User: The target is an unannotated protein from an Actinomycetes bacterium, possibly a single domain of it.

Target sequence: MDDSLVARVDLKADRKTRTLIVRSAHWEEQRPTDGVERLTAVVRDAAHWRGLENIVVEDWGDASRDLRRALG

Starting antibody Fv, numbered sequentially along each chain: VH: EVQLVESGGGLVQPGGSLRLSCAASGFTVSLDLMHWVRQAPGKGLEWVASILAVIGTTSYADSVKGRFTISADTSKNTAYLQMNSLRAEDTAVYYCARGDDVTLYGGEYYSRIDYWGQGTLVTVSS VL: DIQMTQSPSSLSASVGDRVTITCRASQSISNYLAWYQQKPGKAPKLLIYSASTLQSGVPSRFSGSRSGTDFTLTISSLQPEDFATYYCQQIYSGVQTFGQGTKVEIK

Structures and binding effects alike are computed, not measured. What does heavy-chain L104I do?

Expert: It is predicted to boost binding. This CDR-H3 residue keeps its backbone hydrogen bond with target V9, while its packing shifts from target L5 and V42 to V9, L11 and V42. Isoleucine's beta branch probably suits lying alongside a strand. This candidate becomes the incumbent.

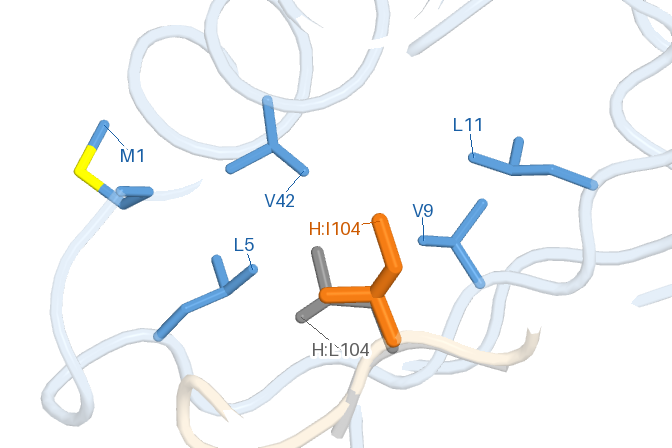
Heavy-chain L104I near target L5, V9, L11 and V42, with the old side chain gray, the new one orange and target residues blue. These views use one predicted model apiece and draw its polar contacts as dashes; some don't hold up in repeat predictions, and the text doesn't count them.

User: What about heavy-chain G107A?

Expert: Predicted binding is essentially unchanged, so the incumbent stays. In CDR-H3, glycine grazes target M1 and D3, and alanine only brushes L5, apparently adding little. Heavy-chain R112 also comes near the similarly charged target K12.

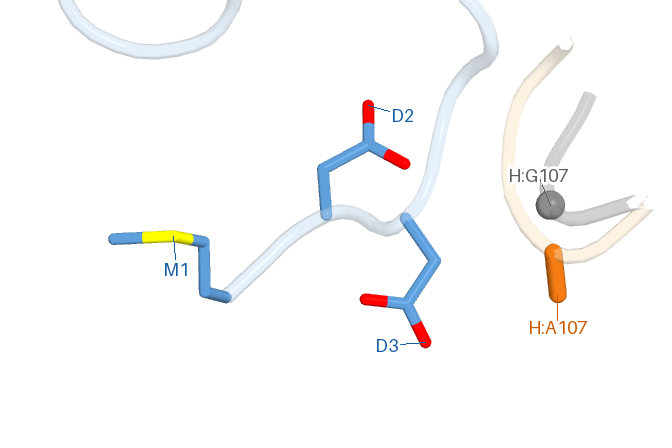
Heavy-chain G107A near target M1, D2 and D3.

User: And heavy-chain Y105D?

Expert: It scores far below the incumbent. The CDR-H3 tyrosine rests against target R8 and E28, whereas the aspartate variant cannot be placed reliably. Losing the ring and putting negative charge near E28 may both hurt.

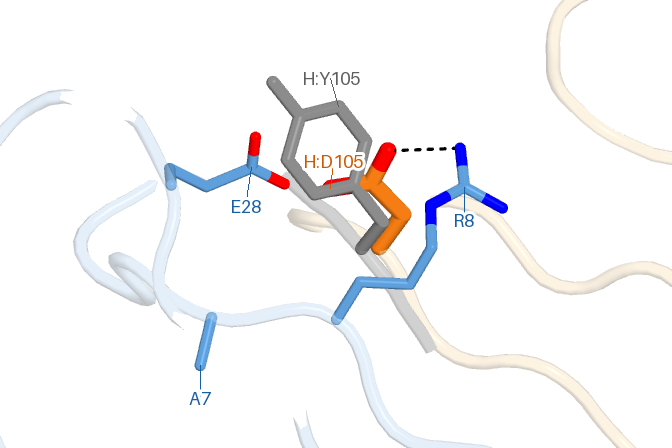
Heavy-chain Y105D with target A7, R8 and E28.

User: How does heavy-chain S30R + L33Y + G106A fare?

Expert: The combination is predicted to diminish binding sharply. S30 and L33 in CDR-H1 have no consistent target contact, and G106 in CDR-H3 only skims target D3 and L5. The candidate has no dependable bound arrangement, but those sparse contacts do not reveal why, or which substitution is responsible.

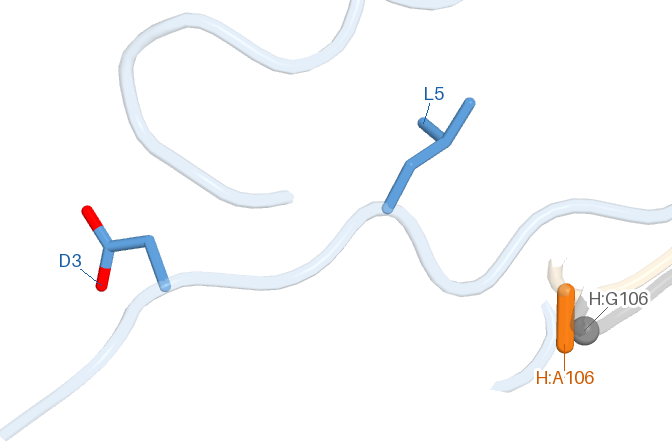
Heavy-chain G106A beside target D3 and L5.

User: What about heavy-chain L31M + heavy-chain D101N + light-chain S93A?

Expert: This candidate scores far below the incumbent. Beforehand, heavy-chain D101 in CDR-H3 forms a salt bridge with target K12, heavy-chain L31 in CDR-H1 grazes target W49 and R50, and light-chain S93 in CDR-L3 makes no lasting contact. Afterward, the antibody's placement is uncertain. Removing the negative charge is a plausible cause, though the substitutions cannot be separated.

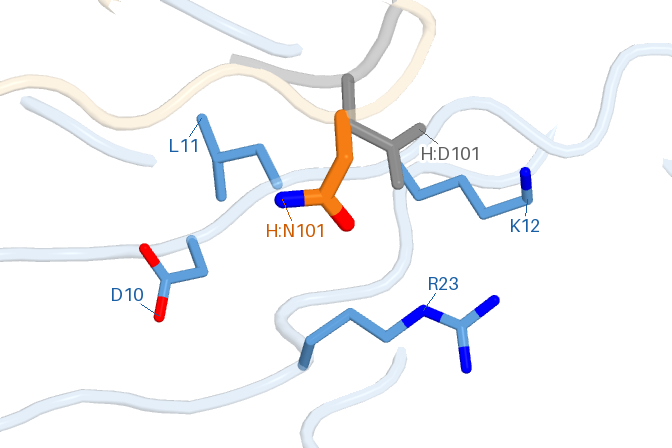
Heavy-chain D101N with target D10, K12 and R23.

User: What happens with heavy-chain V102I?

Expert: It is predicted to boost binding greatly, and joins L104I in the incumbent. Valine and isoleucine both pair this part of the CDR-H3 backbone with that of target L11, so the contacts do not explain the gain. The larger hydrophobic side chain may fill space better.

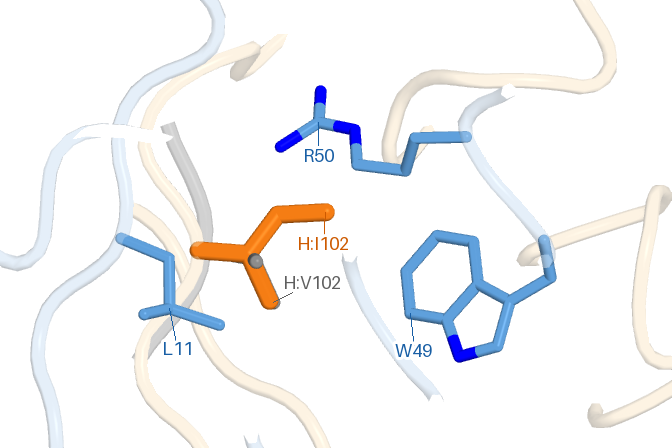
Heavy-chain V102I among target L11, W49 and R50.

User: And heavy-chain D101E?

Expert: It scores about level with the incumbent, which stays. Aspartate forms salt bridges with target K12 and R23, while the longer glutamate keeps only R23 and approaches the negative target D10. Target K12 instead pairs with heavy-chain D100, with the positive heavy-chain R112 close by. These electrostatic gains and losses may cancel.

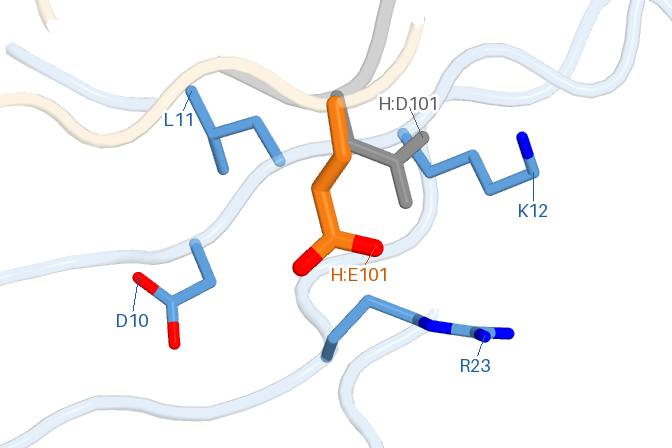
Heavy-chain D101E near target D10, K12 and R23.

User: What about heavy-chain D100N + heavy-chain D101E + light-chain Y92D?

Expert: Together they score above the incumbent, and all are carried forward. In CDR-H3, N100 keeps the backbone hydrogen bond to target R50, and now also nestles against target A13 and hydrogen-bonds to its backbone. Heavy-chain E101 lies against target D10, K12 and R23, retaining the R23 salt bridge but not the one to K12. Light-chain Y92D, in CDR-L3, trades packing and a backbone hydrogen bond with target R8 for a salt bridge to it. Heavy-chain L31 and I102 also settle against target R50.

Since D101E alone changes little, the gain probably involves D100N, Y92D or the combination, but neither is isolated.

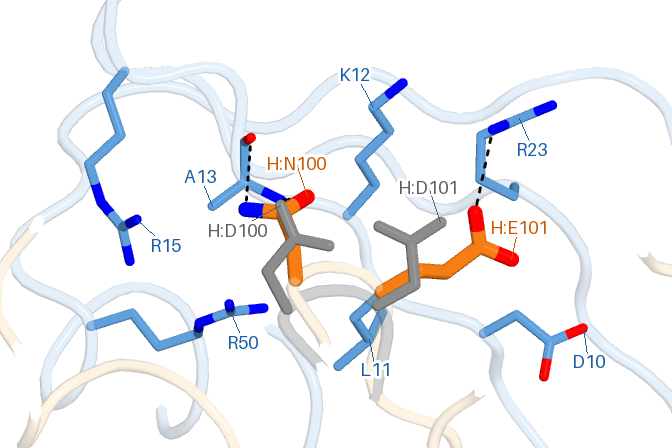
Heavy-chain D100N + D101E with target D10, K12, A13, R23 and R50.

User: What does heavy-chain D32V do?

Expert: It is predicted to diminish binding severely. This CDR-H1 aspartate forms salt bridges with target R15 and R50, and with valine no convincing complex emerges. Those arginines probably need a negative partner.

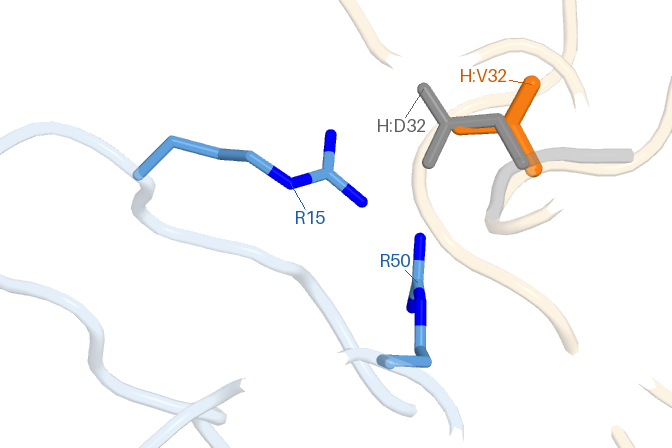
Heavy-chain D32V, overlaid on the earlier design's pose, with target R15 and R50.

User: How about heavy-chain N100L?

Expert: Leucine scores far below the incumbent. The hydrogen bonds to target A13 and R50 disappear, leaving glancing contact with L11, K12 and R50. Heavy-chain L31 and I102 also lose their packing against target R50. This spot seems to need a small polar residue such as asparagine or aspartate.

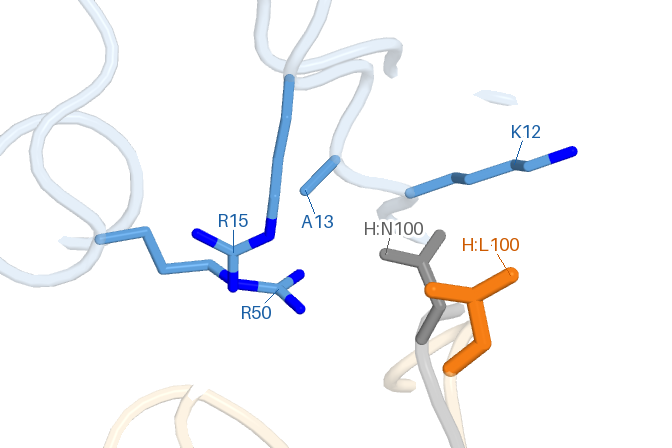
Heavy-chain N100L near target K12, A13, R15 and R50.

User: And heavy-chain L52K?

Expert: Binding is predicted to diminish steeply. The CDR-H2 leucine leans on target W49, while the lysine variant has no trustworthy placement. A charged side chain is probably a poor replacement for hydrophobic cover on this tryptophan.

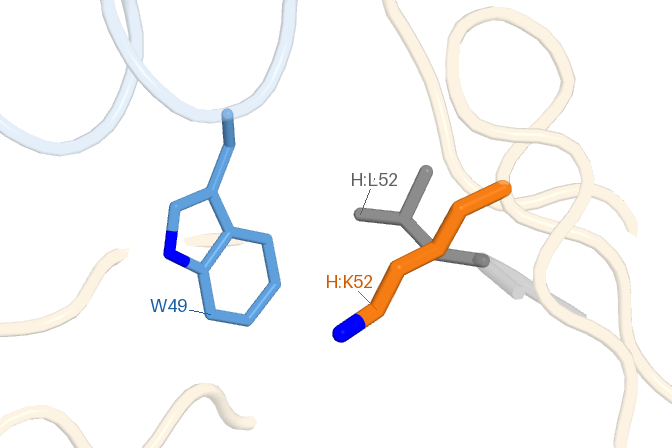
Heavy-chain L52K beside target W49.

User: What happens with heavy-chain I102Q?

Expert: The candidate scores far below the incumbent. Isoleucine hydrogen-bonds through its backbone to target L11 and presses against R50, but with glutamine the binding mode is unclear. Glutamine offers the same backbone groups, so the comparison with valine and isoleucine suggests that a hydrophobic, beta-branched side chain matters.

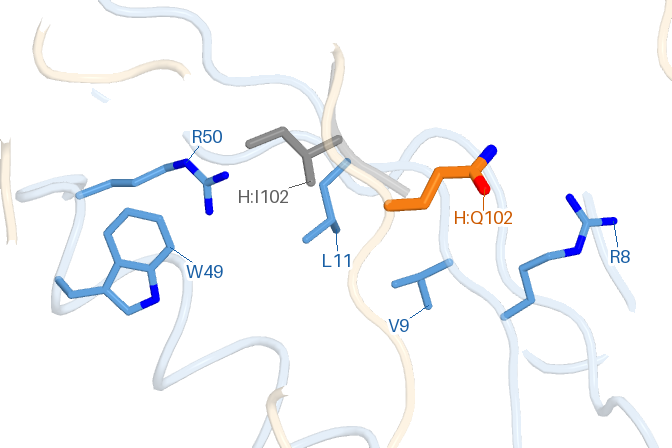
Heavy-chain I102Q among target V9, L11, W49 and R50.

User: How does heavy-chain L31I fare?

Expert: It scores below the incumbent. Both residues lie against target R50 and make a backbone hydrogen bond to it, so the contacts leave the drop unexplained.

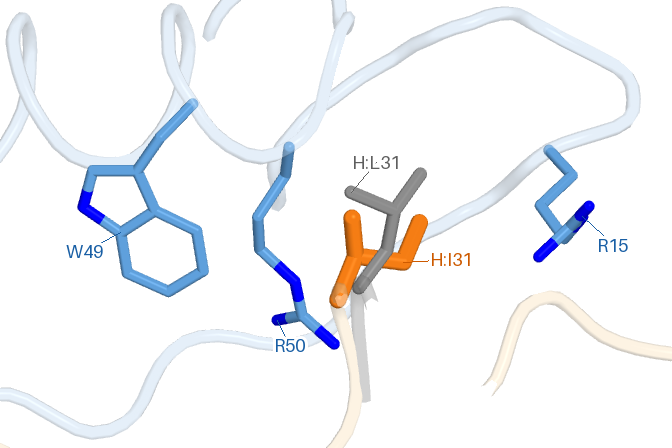
Heavy-chain L31I with target R15, W49 and R50.

User: What about heavy-chain E101R?

Expert: This substitution is predicted to diminish binding greatly. Glutamate forms a salt bridge with target R23 and touches D10 and K12, whereas the arginine variant cannot be positioned with confidence. Repulsion from K12 and R23 likely outweighs any attraction to D10.

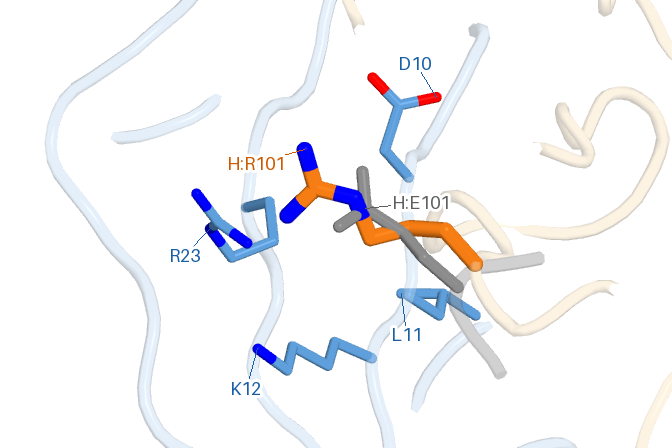
Heavy-chain E101R, overlaid on the earlier design's pose, with target D10, K12 and R23.

User: And heavy-chain E101Y?

Expert: Tyrosine scores far below the incumbent. It still rests on target K12 and R23, but the salt bridge is gone. Packing is also lost between heavy-chain Y105 and target A7, and between light-chain Y32 and target D10. Bulk apparently cannot replace negative charge here.

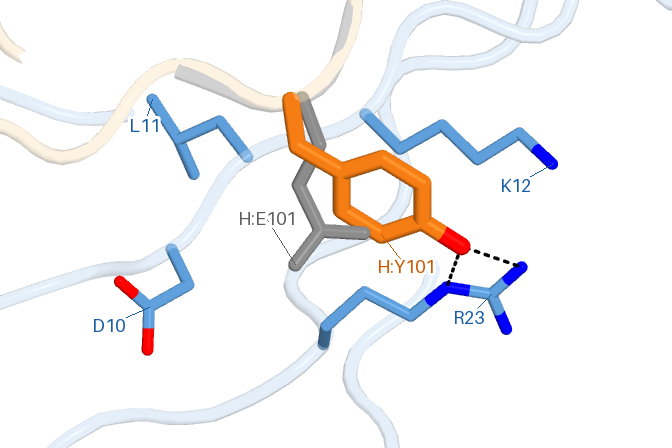
Heavy-chain E101Y near target D10, K12 and R23.

User: Which design comes out best overall?

Expert: The one carrying heavy-chain D100N + D101E + V102I + L104I and light-chain Y92D. It scores far above the starting antibody, and its interface is predicted with confidence.

Final sequence: VH: EVQLVESGGGLVQPGGSLRLSCAASGFTVSLDLMHWVRQAPGKGLEWVASILAVIGTTSYADSVKGRFTISADTSKNTAYLQMNSLRAEDTAVYYCARGNEITIYGGEYYSRIDYWGQGTLVTVSS VL: DIQMTQSPSSLSASVGDRVTITCRASQSISNYLAWYQQKPGKAPKLLIYSASTLQSGVPSRFSGSRSGTDFTLTISSLQPEDFATYYCQQIDSGVQTFGQGTKVEIK

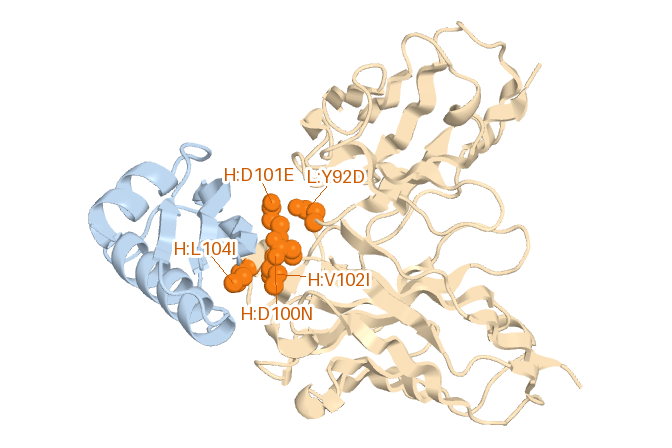
The whole final complex, with the target pale blue, the antibody pale orange and side chains that differ from the start as orange spheres.

User: What does this target want from a binder?

Expert: The predictions favor a CDR-H3 that pairs its backbone with the target strand at V9 and L11, using hydrophobic, beta-branched isoleucines at heavy-chain 102 and 104. Flanking these, they favor a small polar residue at heavy-chain 100, near target A13, and tyrosine at heavy-chain 105, against target R8 and E28.

The target's positive residues are best met by acids: heavy-chain D32 for R15 and R50, and aspartate or glutamate at heavy-chain 101 near K12 and R23. Light-chain D92 opposite target R8 fits this pattern, though its own contribution is unknown. Target W49 takes hydrophobic cover from heavy-chain L52, V54 and I55, and target D10 takes hydrogen bonds from heavy-chain T103 and light-chain Y32. Of those antibody residues, only L52 is tested by substitution.

In the heavy chain, the predictions argue against removing the acid at 32 or 101, or introducing lysine at 52, leucine at 100, glutamine at 102 or aspartate at 105. Even similar side chains are not interchangeable: isoleucine is favored over leucine at heavy-chain 104, but the reverse holds at heavy-chain 31.